The target is the HTH iclR-type domain of the trypacidin cluster transcriptional coactivator tpcD from Aspergillus fumigatus.

Target sequence: LAVQSQLLSCLQWLGEFQVLACLPLTDTVSIADLARLSGVPEAQLARIIRFTITIGFLQEPQRGHVAHSP

Starting nanobody, numbered sequentially along its chain: QVQLQESGGGLVQPGGSLRLSCAASGFTFNDYPMSWVRQAPGEGREWVSYIIRNTDIGYYADSVKGRFTIARDNVKNTLYLLMDSLKSDDTAVYYCARFRLGGRGFDNLEAYDVWGQGTQVTVSS

Here is the predicted structure of the unmutated complex.
Amino acid sequence: LAVQSQLLSCLQWLGEFQVLACLPLTDTVSIADLARLSGVPEAQLARIIRFTITIGFLQEPQRGHVAHSP
Amino acid sequence: QVQLQESGGGLVQPGGSLRLSCAASGFTFNDYPMSWVRQAPGEGREWVSYIIRNTDIGYYADSVKGRFTIARDNVKNTLYLLMDSLKSDDTAVYYCARFRLGGRGFDNLEAYDVWGQGTQVTVSS
């Protein structure tokens, strides 16, 4: 229950700030660059991204970099 | 009826400048990320530049970085592409495209759900 509620909140946040559009399909992006491109605070983005990586919604191909999951 | 209408293309010499405009109608322009995409003769479509809503920060393909500037005017519902230092390789039809809400990846051309008719840019001496 709590995990589903946190997931929904994270996905709503990502949608509100259109973060997933700023992440290219064909490459990886640093969290710092993604925050700059999306116009969101890096610290908030990093926490949300780490949660989504933990559950497999996004992936971290190298440290500090994020990509869409297959 | 959702529409994008490009204008501002033309014939220009190498080193020249052009400003492309894209008038948007029939939707809430402010809600959508937008891109410019070009298609050179005999080639596929190439993503050129992207801008998210409510920001002056653009993202650019390496081939145009430093020469092109994307901008949007959310009051006039208009997208712009300022092209400087034009080269013959920039010759193409330039399309304005709306990124689908919930889409993933600005480089995914299939995530763009509305396209203009295009405006021709020709760079020739």

All structures and binding outcomes here come from prediction, not measurement.

Problem: Where does the p.Pro33Trp/p.Tyr59Phe variant stand relative to the starting design, the first reference?

Solution: Far behind in predicted binding. In the reference, binder Pro33 rests on target Gln18, and binder Tyr59 on target Leu37. The variant cannot be placed reliably. Bulky tryptophan may crowd the interface, though the lost tyrosine hydroxyl could also matter.

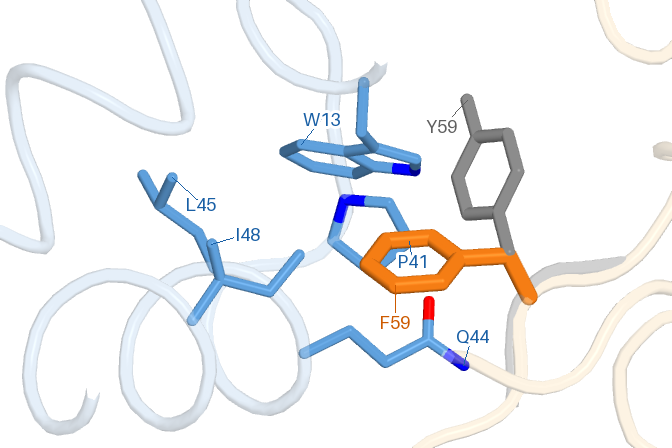
Close-up of p.Tyr59Phe with the old binder overlaid on the new pose, showing the old side chain in gray, the new in orange, and target residues including Trp13 and Leu45 in blue. Throughout, dashed lines are the polar contacts of just the one model drawn; the description keeps to bonds found in a majority of the models.

Problem: Would you expect p.Pro33Ser/p.Gly103Val/p.Arg104Trp to help this binder engage the target?

Solution: No, it should greatly hinder engagement. Binder Pro33 originally meets target Gln18, while in CDR3, Gly103 grazes target Leu20 and Ala21, and Arg104 lies against target Leu20, Phe57 and His68. No dependable pose emerges afterward. Branched valine and rigid tryptophan may fit poorly where the loop had flexible residues.

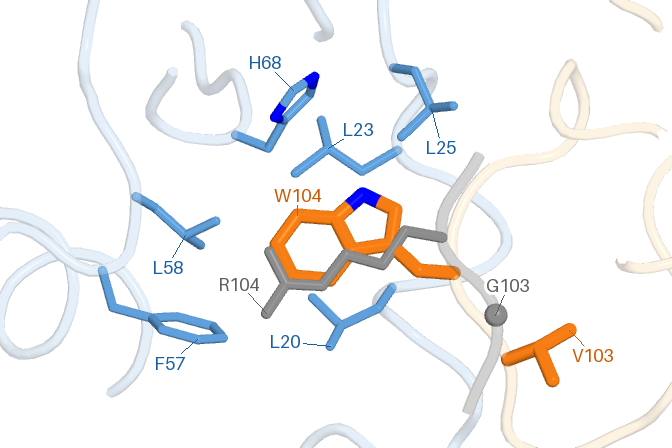
The p.Arg104Trp and p.Gly103Val sites, with target Leu20, Phe57 and His68.

Problem: Is this a worse binder after p.Arg104Met/p.Asn108Ser than the reference is?

Solution: Yes, it is predicted to bind far worse. Its placement is too uncertain to assign contacts. Methionine keeps much of binder Arg104's reach but lacks its charged tip, and serine may be too short to replace binder Asn108 against target Leu25.

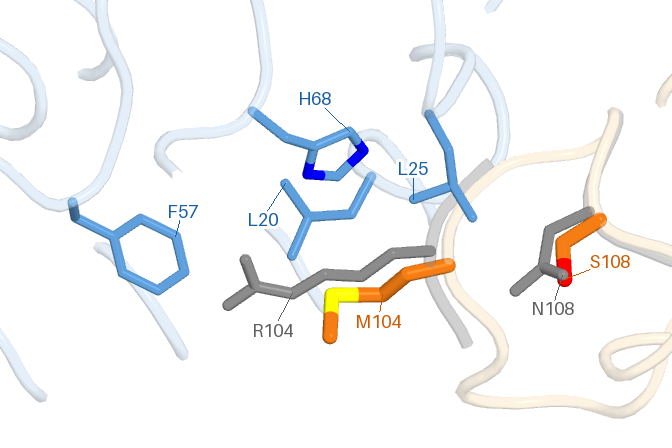
The p.Arg104Met/p.Asn108Ser sites, with target Leu20, Leu25, Phe57 and His68.

Problem: Where does p.Pro33Ser/p.Gly105Leu/p.Asp107Tyr stand relative to the reference?

Solution: Far behind in modelled binding. The reference's Gly105 makes backbone-to-backbone hydrogen bonds with target Leu20 and Leu23. Its Asp107 sits against target Pro24 and Leu25, hydrogen-bonding to the Leu25 and Thr26 backbone and the Thr26 side chain. The variant has no convincing pose. Larger residues plausibly disrupt this close polar fit, although binder Ser33 may contribute.

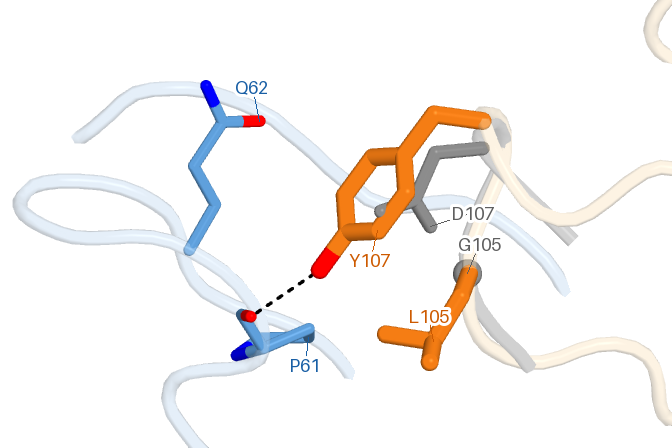
The p.Asp107Tyr and p.Gly105Leu sites, old binder overlaid on the new pose, with target Pro61 and Gln62.

Problem: Would you expect p.Ile57Gln/p.Phe99Leu to help this binder engage the target?

Solution: Yes, it should help, and this variant becomes the reference. Binder residue 57 still only brushes target Arg36, and Leu99 keeps phenylalanine's contact with target Ala21. The differences appear in CDR2. Binder Asn54 gains packing on target Phe17 and a hydrogen bond to the target's Ser38 backbone. Binder Arg53 trades packing on target Gln18 for a hydrogen bond from its own backbone, and binder Tyr50 leaves target Ala21. The smaller leucine may let the binder settle differently, but neither substitution is tested alone.

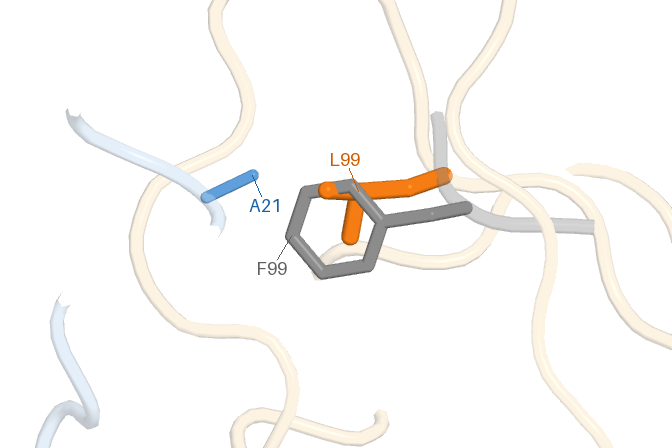
The p.Phe99Leu site, with target Ala21.

Problem: Is this a worse binder after p.Ile52Leu/p.Arg104Leu?

Solution: Yes, its computed binding is far worse. In the reference, Ile52 contacts target Gln18, Cys22 and Ser38, and Arg104 supplements its packing with a hydrogen bond to target His68. The variant finds no reliable placement. A leucine side chain cannot make that bond, and the shifted branching at binder position 52 may also cost something.

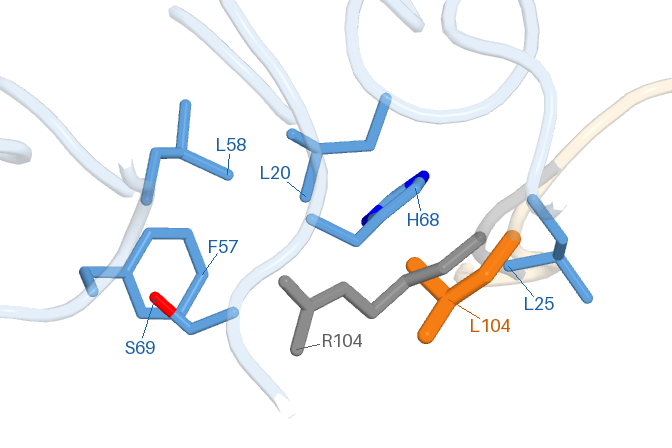
The p.Arg104Leu site, with target Leu20, Phe57 and His68.

Problem: Where does p.Gly105Leu/p.Phe106Asn stand relative to the reference?

Solution: Far behind, by prediction. Binder Gly105 and Phe106 pair their backbone with that of target Leu20 and Ala21, while the phenyl ring covers target Cys22 and Pro24. The new pose is unresolved. Leucine may obstruct the close approach glycine allows, and asparagine offers little nonpolar surface in place of the ring.

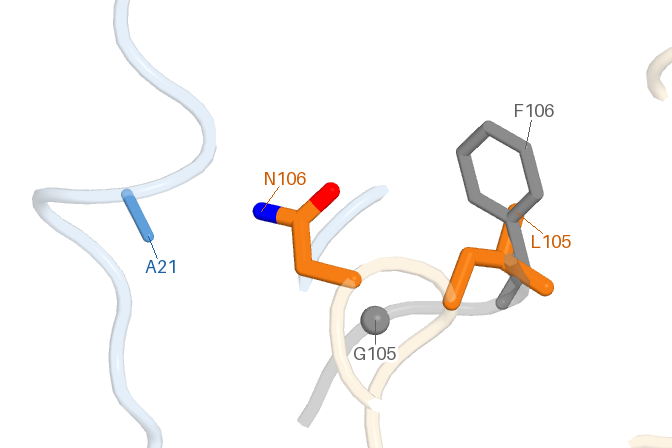
The p.Gly105Leu/p.Phe106Asn sites, old binder overlaid on the new pose, with target Ala21.

Problem: Would you expect p.Tyr50Asp/p.Arg104Leu/p.Asn108Arg to help engagement?

Solution: No, it should hinder engagement severely. Binder Tyr50 and Asn108 previously lean on target Cys22 and Leu25, respectively, and no trustworthy contacts can be assigned afterward. Charges probably suit these nonpolar partners poorly, and binder Arg104 again loses its hydrogen-bonding tip.

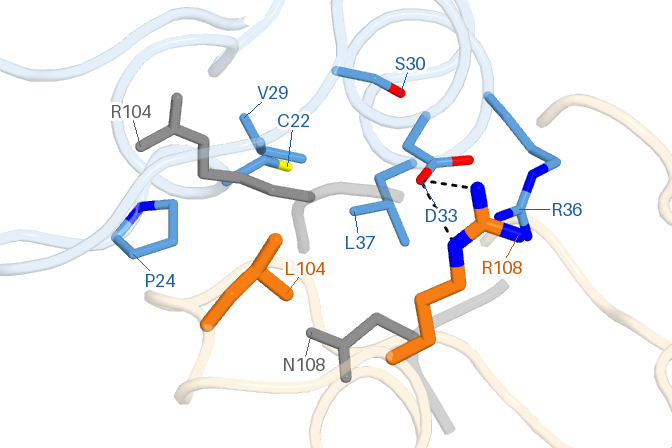
The p.Arg104Leu and p.Asn108Arg sites, old binder overlaid on the new pose, with target Cys22, Pro24 and Leu37.

Problem: Is this a worse binder after p.Pro33Gln/p.Asn54Val/p.Asp107Gln?

Solution: Yes, it is expected to bind far worse. The reference's Pro33 touches target Gln18 and Ala21, and its Asn54 hydrogen-bonds to the backbone of target Ser38 and Gly39. The variant's position is uncertain. Valine's side chain cannot form those bonds, and longer, neutral glutamine may miss binder Asp107's fit with target Leu25 and Thr26.

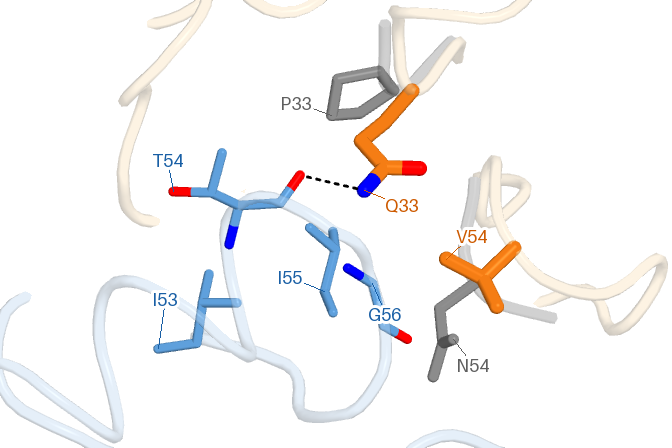
The p.Asn54Val and p.Pro33Gln sites, old binder overlaid on the new pose, with target Ile53 through Gly56.

Problem: Where does p.Pro33Ile stand relative to the reference?

Solution: Slightly ahead in predicted binding, so it becomes the reference. Binder Ile33 keeps proline's contact with target Gln18 but not Ala21. Binder Tyr50 gains a hydrogen bond to the target's Leu37 backbone, while binder Asp31 and Arg53 lose their backbone bonds to target Gln18, and binder Ile52 eases off target Cys22. This mixed exchange does not clearly explain the gain, but proline is evidently replaceable here.

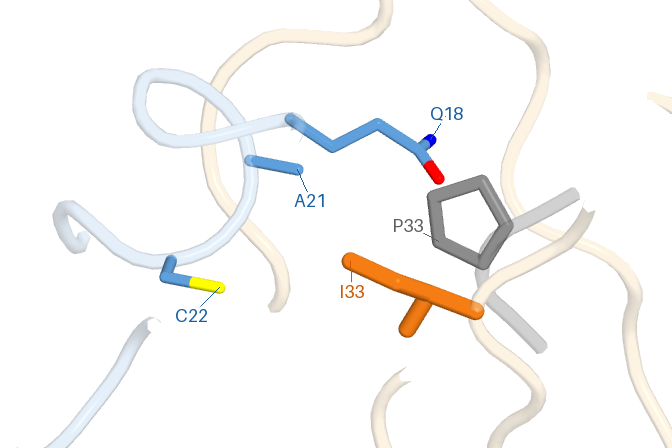
The p.Pro33Ile site, with target Gln18, Ala21 and Cys22.

Problem: Would you expect p.Asp31Asn/p.Ile52Tyr/p.Arg100Gly to help engagement?

Solution: No, it should hinder engagement. Where binder Ile52 only skims the surface, tyrosine packs against target Cys22 and Ser38 and hydrogen-bonds to the target's Phe17 backbone. Binder residue 31 still grazes target Gln18, and Gly100 replaces arginine's faint contact there with a backbone hydrogen bond. These added contacts do not explain the decline. Glycine may make CDR3 too flexible.

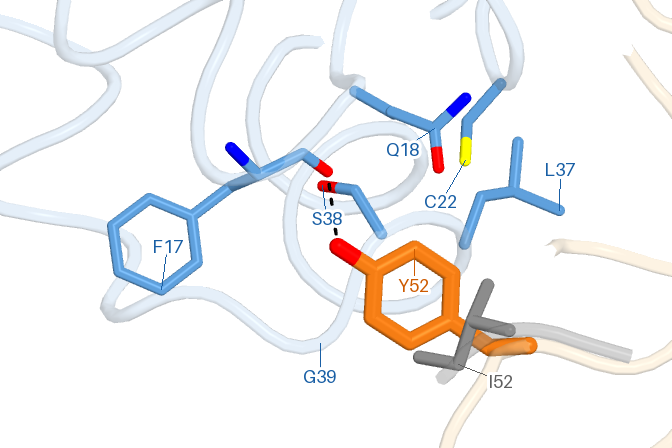
The p.Ile52Tyr site, with target Phe17, Cys22 and Ser38.

Problem: Is this a worse binder after p.Asn108Met?

Solution: Yes, it is predicted to bind far worse. Binder Asn108 rests against target Leu25, whereas the methionine variant has no credible pose. A hydrophobic side chain might seem a good partner for leucine, so this single substitution suggests that asparagine's compact amide matters, perhaps by supporting the loop's shape.

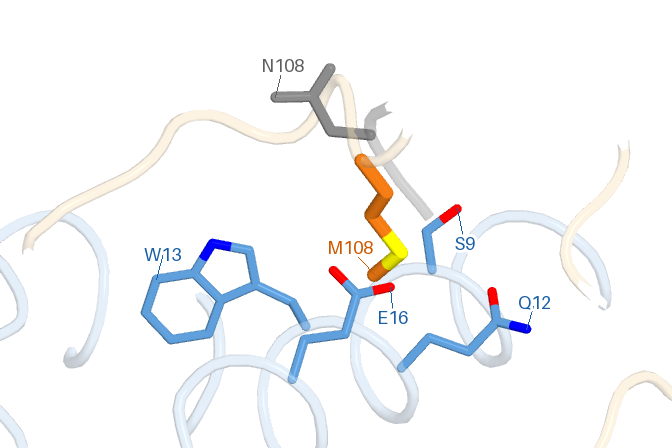
The p.Asn108Met site, old binder overlaid on the new pose, with target Gln12, Trp13 and Glu16.

Problem: Where does p.Tyr50Phe/p.Ile52Tyr/p.Gly58Thr stand relative to the reference?

Solution: Ahead in modelled binding, making it the new reference. Binder Phe50 stays on target Cys22 and exchanges tyrosine's hydrogen bond to the target's Leu37 backbone for nonpolar packing on that residue. Binder Tyr52 again bonds to the target's Phe17 backbone and covers Cys22 and Ser38. Binder Thr58 lightly touches target Arg36 and Leu37, where glycine had no lasting contact. Binder Arg53 gains a hydrogen bond to target Gln18, and binder Gln57 settles against target Leu37. Since p.Ile52Tyr also appears in a losing trial, the accompanying substitutions seem to decide the balance.

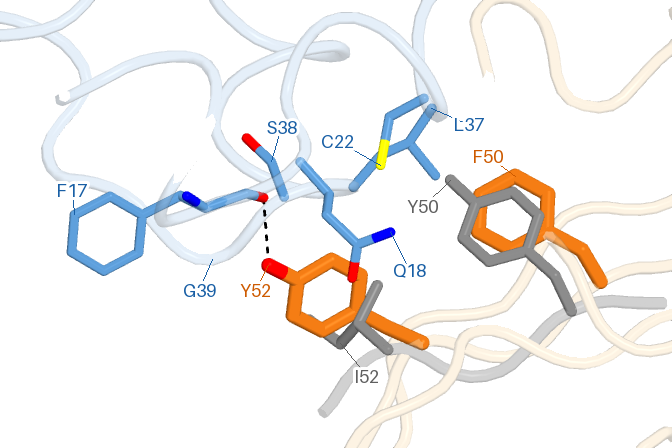
The p.Ile52Tyr and p.Tyr50Phe sites, with target Phe17, Cys22, Leu37 and Ser38.

Problem: Would you expect p.Tyr52Ala/p.Gln57Ala/p.Arg100Gly to help engagement?

Solution: No, it should hinder engagement. Binder Ala52 gives up tyrosine's bond and packing, merely brushing target Leu37. Binder Ala57 contacts target Arg36 and Leu37 but loses glutamine's hydrogen bond to the Leu37 backbone. Binder Phe50 leaves target Cys22, and binder Arg53 swaps its bond to target Gln18 for packing on Phe17 and Gln18. New backbone bonds from binder Gly100 and Thr58 to target Gln18 and Arg36, respectively, apparently fail to compensate. Both trials containing p.Arg100Gly fall behind, so it may share responsibility.

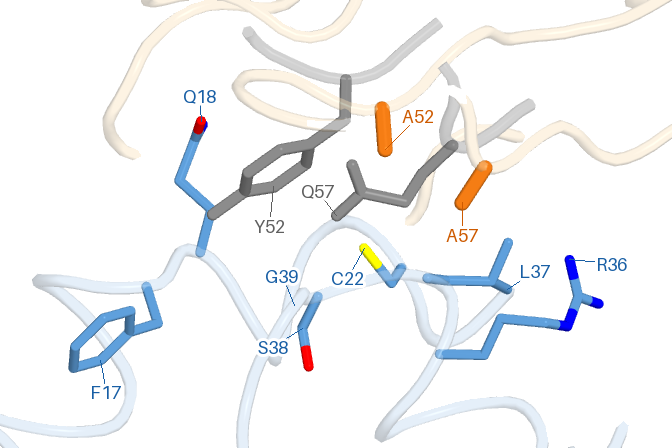
The p.Gln57Ala and p.Tyr52Ala sites, with target Phe17, Cys22, Arg36 and Leu37.

The best design overall carries p.Pro33Ile/p.Tyr50Phe/p.Ile52Tyr/p.Ile57Gln/p.Gly58Thr/p.Phe99Leu. It is predicted to bind far better than the start, with moderate confidence in its modelled interface.

Its sequence: QVQLQESGGGLVQPGGSLRLSCAASGFTFNDYIMSWVRQAPGEGREWVSFIYRNTDQTYYADSVKGRFTIARDNVKNTLYLLMDSLKSDDTAVYYCARLRLGGRGFDNLEAYDVWGQGTQVTVSS

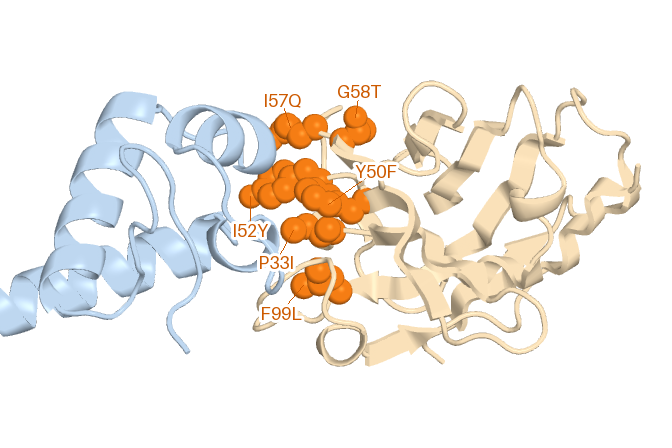
The whole final complex, with the target pale blue, the binder pale orange, and side chains that differ from the start as orange spheres.

The predictions favor a binder that preserves CDR3 positions 104 to 108: a long, hydrogen-bonding arginine against target Leu20 and His68, a glycine pairing with the target backbone, a phenylalanine over target Cys22 and Pro24, an aspartate bonding to target Leu25 and Thr26, and a compact asparagine beside target Leu25. Every variant altering this stretch fares far worse, although only position 108 is changed alone.

In CDR2, they favor aromatic Phe50, Tyr52 and Tyr59 around target Cys22 and Leu37, with binder Tyr52, Arg53 and Gln57 hydrogen-bonding to the target backbone at Phe17, Glu16 and Leu37, respectively. Medium-sized aliphatic residues suit binder positions 33 and 99, facing target Gln18 and Ala21. The predictions discourage methionine at binder position 108 and, on the evidence of combined substitutions, hydrophobic replacements for Arg104, bulk at Gly105, loss of Asp107 and glycine at position 100.